Biochemist: A phenylalanine sits midway along the strand near the start of our target, a CopG family ribbon-helix-helix protein from Acinetobacter. How does this 66-residue minibinder meet it?

Target: MKTKPFAVRLPIALATALERQAERESITVADVIRRILGQSIQSDKNQLIDQLTSLNVQVKLLINGQQQIIKKLSEFDVDMGNE

Starting binder: PVADALPPEISDLDDPNAPPLEPTPDSTVITIDLPEERADRLVRKLREFLDRLARVVAAEIEAAAQ

Here is the predicted structure of the unmutated complex.
Amino acid sequence: MKTKPFAVRLPIALATALERQAERESITVADVIRRILGQSIQSDKNQLIDQLTSLNVQVKLLINGQQQIIKKLSEFDVDMGNE
Amino acid sequence: PVADALPPEISDLDDPNAPPLEPTPDSTVITIDLPEERADRLVRKLREFLDRLARVVAAEIEAAAQ
Repeated sequence: MKTKPFAVRLPIALATALERQAERESITVADVIRRILGQSIQSDKNQLIDQLTSLNVQVKLLINGQQQIIKKLSEFDVDMGNE
Repeated sequence: PVADALPPEISDLDDPNAPPLEPTPDSTVITIDLPEERADRLVRKLREFLDRLARVVAAEIEAAAQ
């Protein structure tokens, strides 16, 4: 089975959301994208829409304030509770 | 075109005529290998995904600019 390499430009919000998902699954960002697209071809609308909706929320947060997205990522830090 | 924020771009790296994709402060570029026999379909789905996000970005920028 042959593959072709493609370069893909991603908005930072989307790339960050995909990286987080890839880290949770211990796979690469490319693996996440291939899974989303493969499921979309098979199931067509429902699975892609669910994944787009989740990523779209994270993208909106980045558009409104990229610094706030960084701040929210810091909120996932276990050390958030100072007391 | 005034409201073009981040048009989604996909470039075939095997194509010497494909434009190079350069990261910007608001974007990054990744490389993804797609199965050749499904590449056309997968690129279309990915383009639809990115196009939808680009519309969200453009709408947010226009709303902020008022």

Structural biologist: Every structure and binding outcome here comes from prediction, and none is measured. That phenylalanine, F6, lies on a target strand that pairs with two binder strands, while the binder's long helix rests against the target's helices. We compare each variant with the template, the best design so far.

Biochemist: What does R to F at position 41 do? That arginine, in the long helix, leans on target I41.

Structural biologist: Predicted affinity is about the same. The ring also meets I41, while binder L42 loses target L37, so any benefit from a nonpolar partner may be offset.

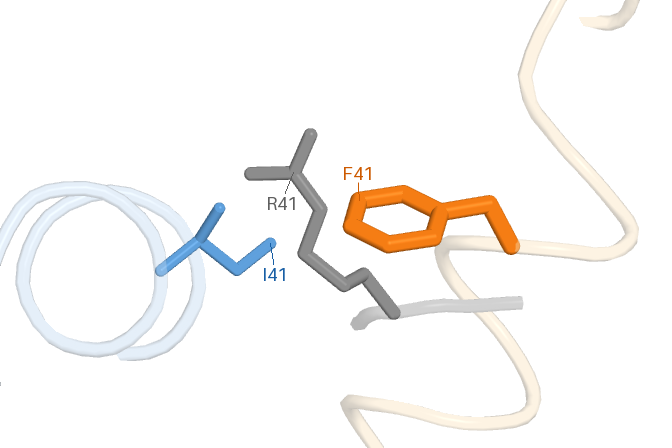
R to F at position 41 beside target I41, with the old side chain gray, the new one orange and the target blue. Throughout, dashed lines are the polar contacts of just the one model drawn; a bond that most other predictions lack is treated as absent in the text.

Biochemist: And L to Q at position 42, where the leucine contacts target L37 and I41?

Structural biologist: The swap is computed to be neutral. Glutamine only grazes L37, and binder R41 loses target I41. The contacts don't explain why that costs nothing.

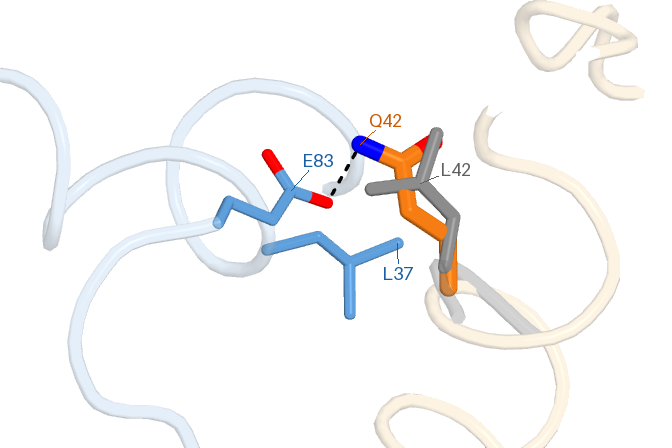
L to Q at position 42 with target L37 and E83, the old binder overlaid on the new pose.

Biochemist: Binder E37, in a loop, has no lasting target contact. What about E to K at position 37?

Structural biologist: There is no predicted gain or loss. Lysine finds no steady partner either, which probably makes the charge reversal harmless.

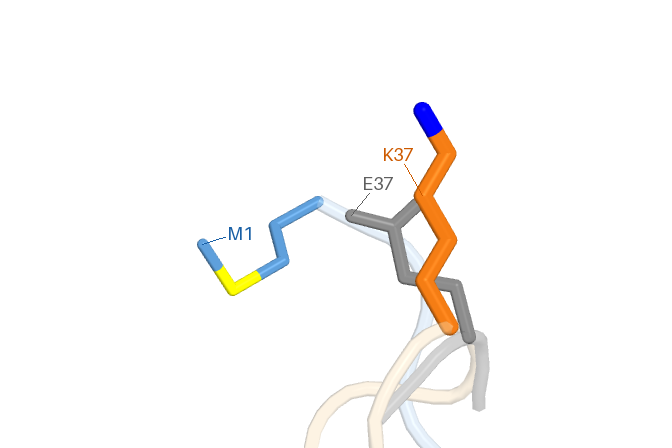
E to K at position 37, with target M1.

Biochemist: In the binder's first strand, S11 makes a backbone hydrogen bond with target A7. How does S to V at position 11 fare?

Structural biologist: It is predicted to bind about equally well. Valine keeps the bond, which needs no particular side chain, though binder L34 loses target R34.

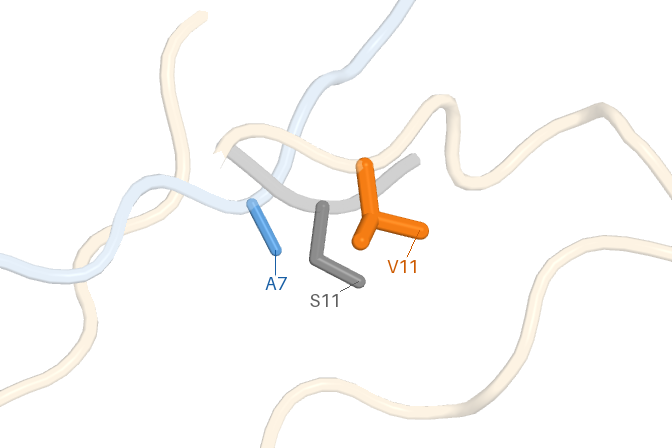
S to V at position 11, beside target A7.

Biochemist: Take A to S at position 39, where the helical alanine touches target F6.

Structural biologist: That is expected neither to help nor to hurt. Serine still touches the ring, presumably being small enough for the same space. Binder L34 again loses target R34.

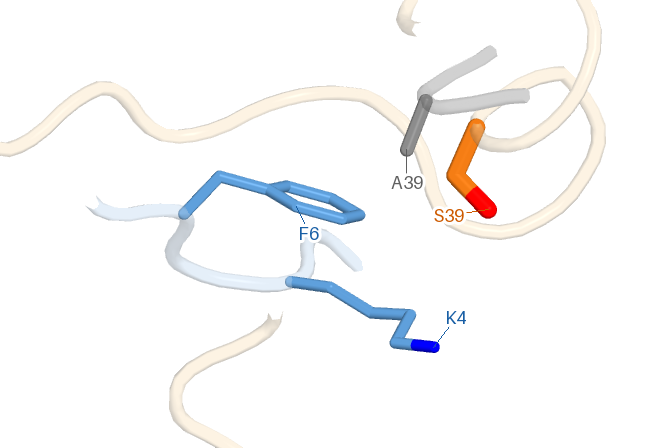
A to S at position 39, with target K4 and F6.

Biochemist: What of E to S at position 36? This loop glutamate bonds backbone to backbone with target K2 and lies against K2 and K4.

Structural biologist: Predicted affinity holds level. Serine retains those contacts and adds a hydrogen bond to the K2 backbone, apparently of little value.

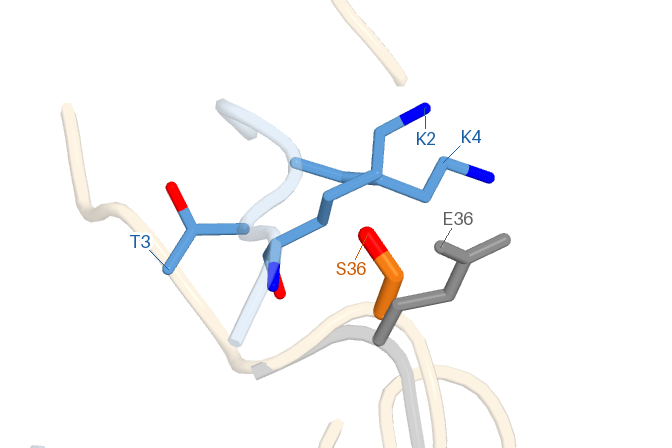
E to S at position 36, with target K2, T3 and K4.

Biochemist: A binder loop proline just brushes target R9. What happens with P to R at position 7?

Structural biologist: This variant is predicted to bind better and becomes the template. Arginine merely skims target P11, but binder L6 now meets target L14, and binder F49 reaches target L18 and L48. Binder L34 and L46 lose target R34 and V8, respectively. Replacing rigid proline may let the chain settle into better hydrophobic packing elsewhere.

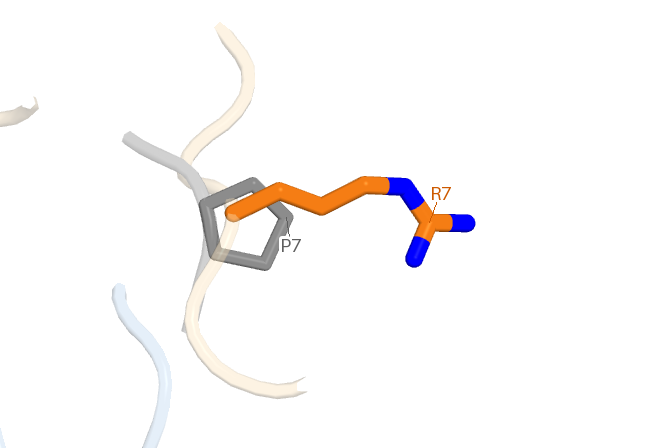
P to R at position 7, the old binder overlaid on the new pose.

Biochemist: In this template, binder E36 has its earlier contacts plus a salt bridge to target K2. And E to D at position 36?

Structural biologist: The computed result is a tie. The shorter aspartate loses the salt bridge, keeps the backbone bond and touches target K2, T3 and K4. Together with serine, it suggests that the backbone matters most here.

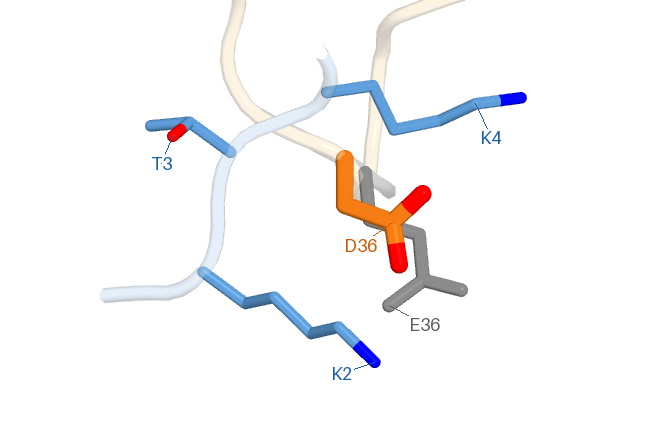
E to D at position 36, with target K2, T3 and K4.

Biochemist: How about E to W at position 22, a loop site in only glancing contact with target R9?

Structural biologist: Binding is predicted to stay much the same. Tryptophan hydrogen-bonds to R9 through its backbone, and its large ring seems to add nothing.

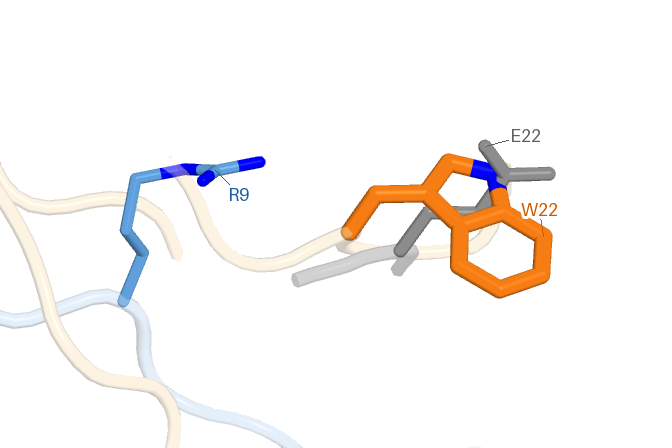
E to W at position 22, beside target R9.

Biochemist: Binder R41 still rests against target I41. What does R to L at position 41 give?

Structural biologist: A predicted gain, so leucine joins the template. It touches I41 only lightly, so contacts don't explain the result. Losing the charge is unlikely to be the whole reason, since phenylalanine was neutral on the earlier template. Perhaps leucine suits the helix better.

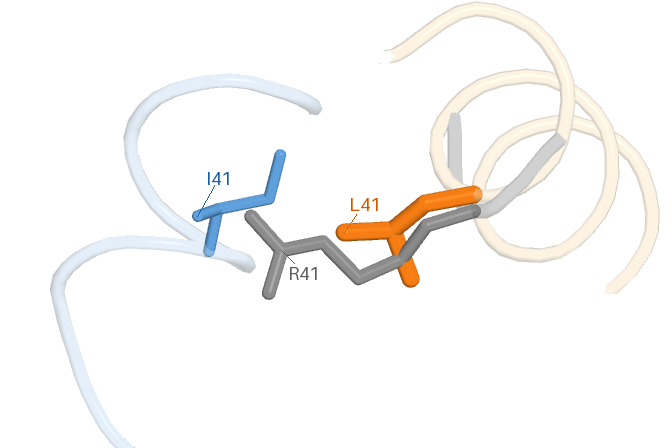
R to L at position 41, beside target I41.

Biochemist: In the binder's second strand, T28 pairs with the backbone of target L10. What about T to K at position 28?

Structural biologist: Predicted affinity hardly moves. Lysine keeps the pairing, reaches target I12 and A15, and forms a salt bridge with target E19, while binder R52 loses target L52. The cost of ordering and desolvating a lysine may cancel the benefit.

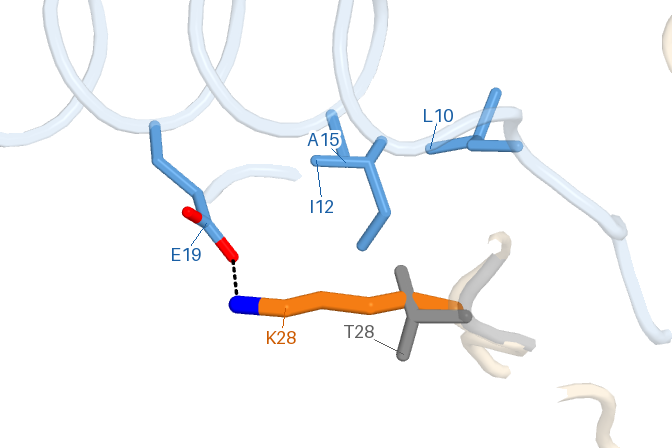
T to K at position 28, with target L10, I12, A15 and E19.

Biochemist: And E to V at position 22? Here the glutamate's backbone hydrogen-bonds to target R9.

Structural biologist: It is computed to make no real difference. Valine makes the same bond, as tryptophan does, so the side chain appears unimportant.

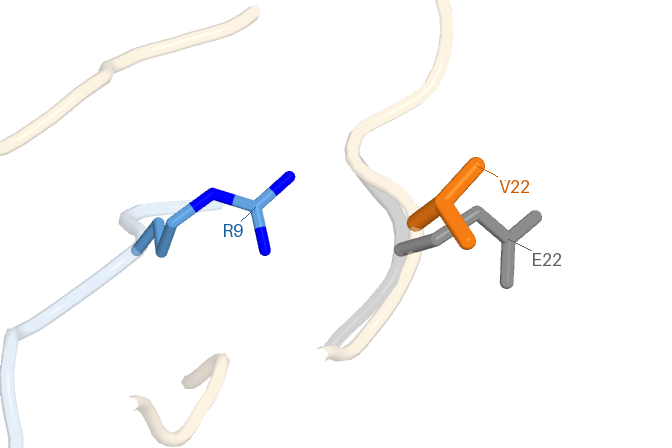
E to V at position 22, beside target R9.

Biochemist: What follows from S to I at position 11, where serine pairs with target A7?

Structural biologist: No change in binding is expected. The backbone bond survives, as with valine, which probably explains the tolerance. Binder I30 gains packing against target V8, while binder L21 loses target A7 and V8.

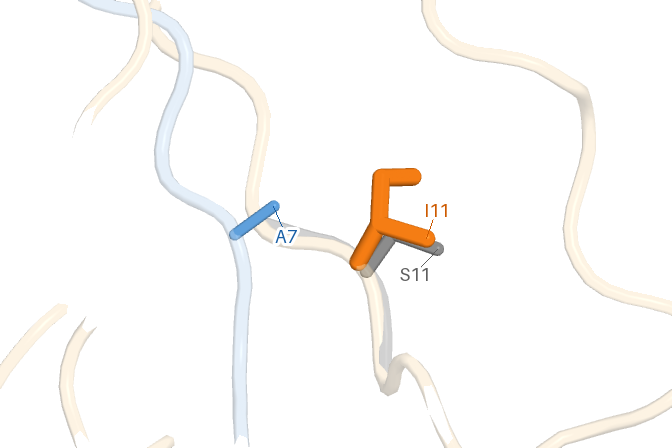
S to I at position 11, beside target A7.

Biochemist: Far along the binder's long helix, V57 nestles against target L14 and V59. How does V to A at position 57 do?

Structural biologist: It is predicted to bind worse, so valine stays. Alanine only grazes target I63, and binder F49 and A54 lose target L18 and L14, respectively. Removing two methyl groups likely leaves a gap that loosens the neighboring hydrophobic packing.

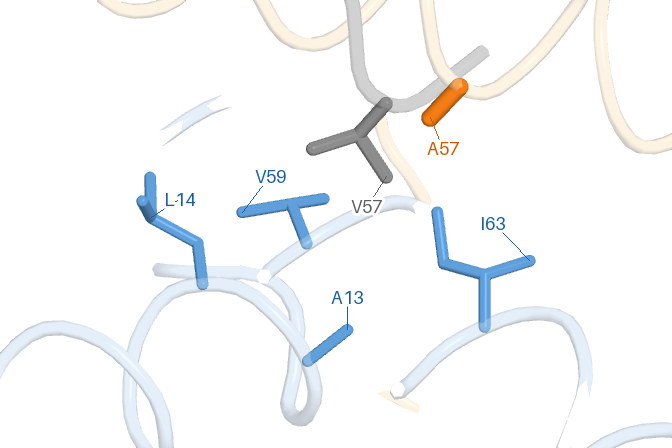
V to A at position 57, with target A13, L14, V59 and I63.

Biochemist: Consider P to S at position 1, where the proline has no stable contact with the target.

Structural biologist: The swap is computed to be favorable and enters the template. Serine has no steady contact either, but binder P8 now meets target P11 and L14, while binder R52 and A54 lose target L52 and L14, respectively. The effect looks indirect, possibly a repositioning of the binder's N-terminal segment.

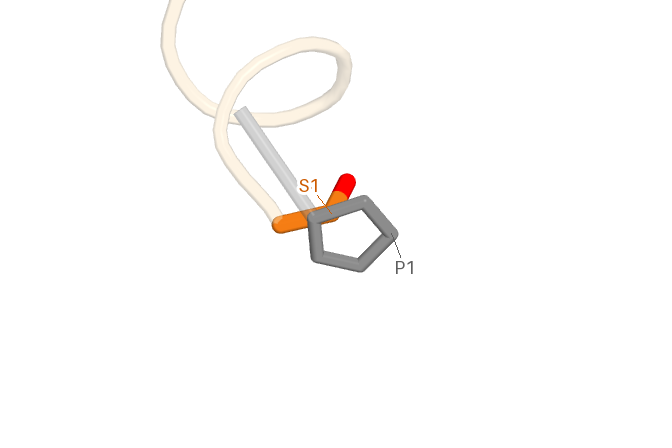
P to S at position 1 of the binder.

Biochemist: Binder S27, in the second strand, lies against target R9. What about S to I at position 27?

Structural biologist: Predicted affinity is lower, and the template keeps serine. Isoleucine touches target R9, L10 and P11, and binder A54 regains target L14, but binder P8 loses target P11 and binder L21 loses target V8. The branched side chain may crowd out its neighbors.

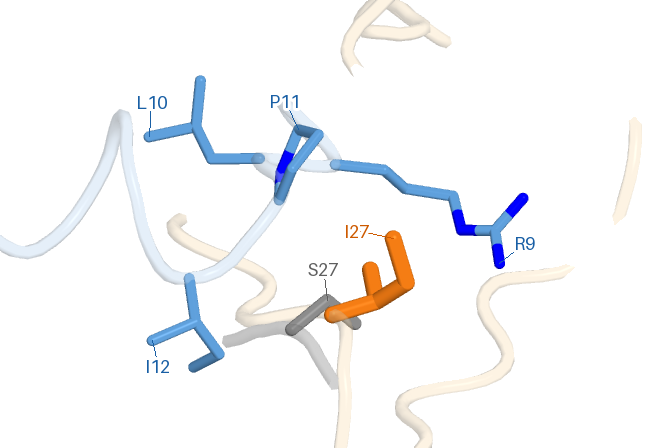
S to I at position 27, with target R9, L10, P11 and I12.

Biochemist: Which design comes out best overall?

Structural biologist: The one combining P to R at position 7, R to L at position 41 and P to S at position 1. It is predicted to bind far better than the start, with a confidently modelled interface.

Its sequence: SVADALRPEISDLDDPNAPPLEPTPDSTVITIDLPEERADLLVRKLREFLDRLARVVAAEIEAAAQ

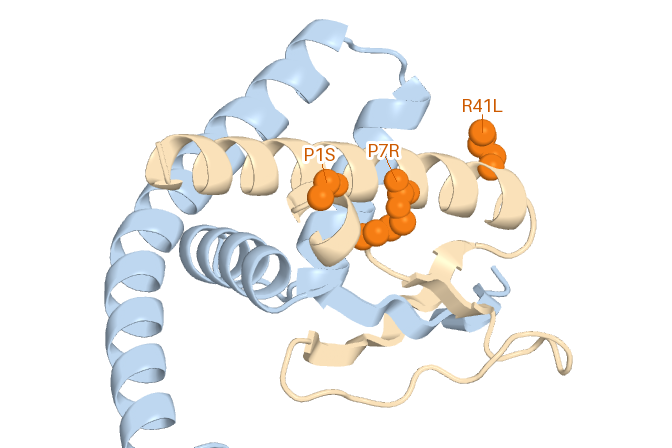
The whole final complex, target pale blue and binder pale orange, with side chains that differ from the start as orange spheres.

Biochemist: So what does this target want from a binder?

Structural biologist: The predictions favor backbone pairing along both edges of the target strand, through binder E9, S11 and L13 on one side and T28, I30, I32 and L34 on the other. In the model, nonpolar binder I10, L13, L34, A39 and V43 surround target F6, and acidic binder E9 and D12 form salt bridges with target R9 and K4. Hydrophobic binder L46, F49, L53 and V57 face the target's helices. Most of these positions are not varied, so their roles are inferred from contacts.

Among the swaps, the predictions favor valine's nonpolar bulk at binder position 57, leucine at 41, and serine and arginine over proline at 1 and 7. Positions 11, 22, 28 and 36, which bond through the backbone, tolerate the alternatives tried, and extra contacts there bring no predicted gain. Avoid shrinking position 57 to alanine or replacing the small serine at 27 with bulky isoleucine.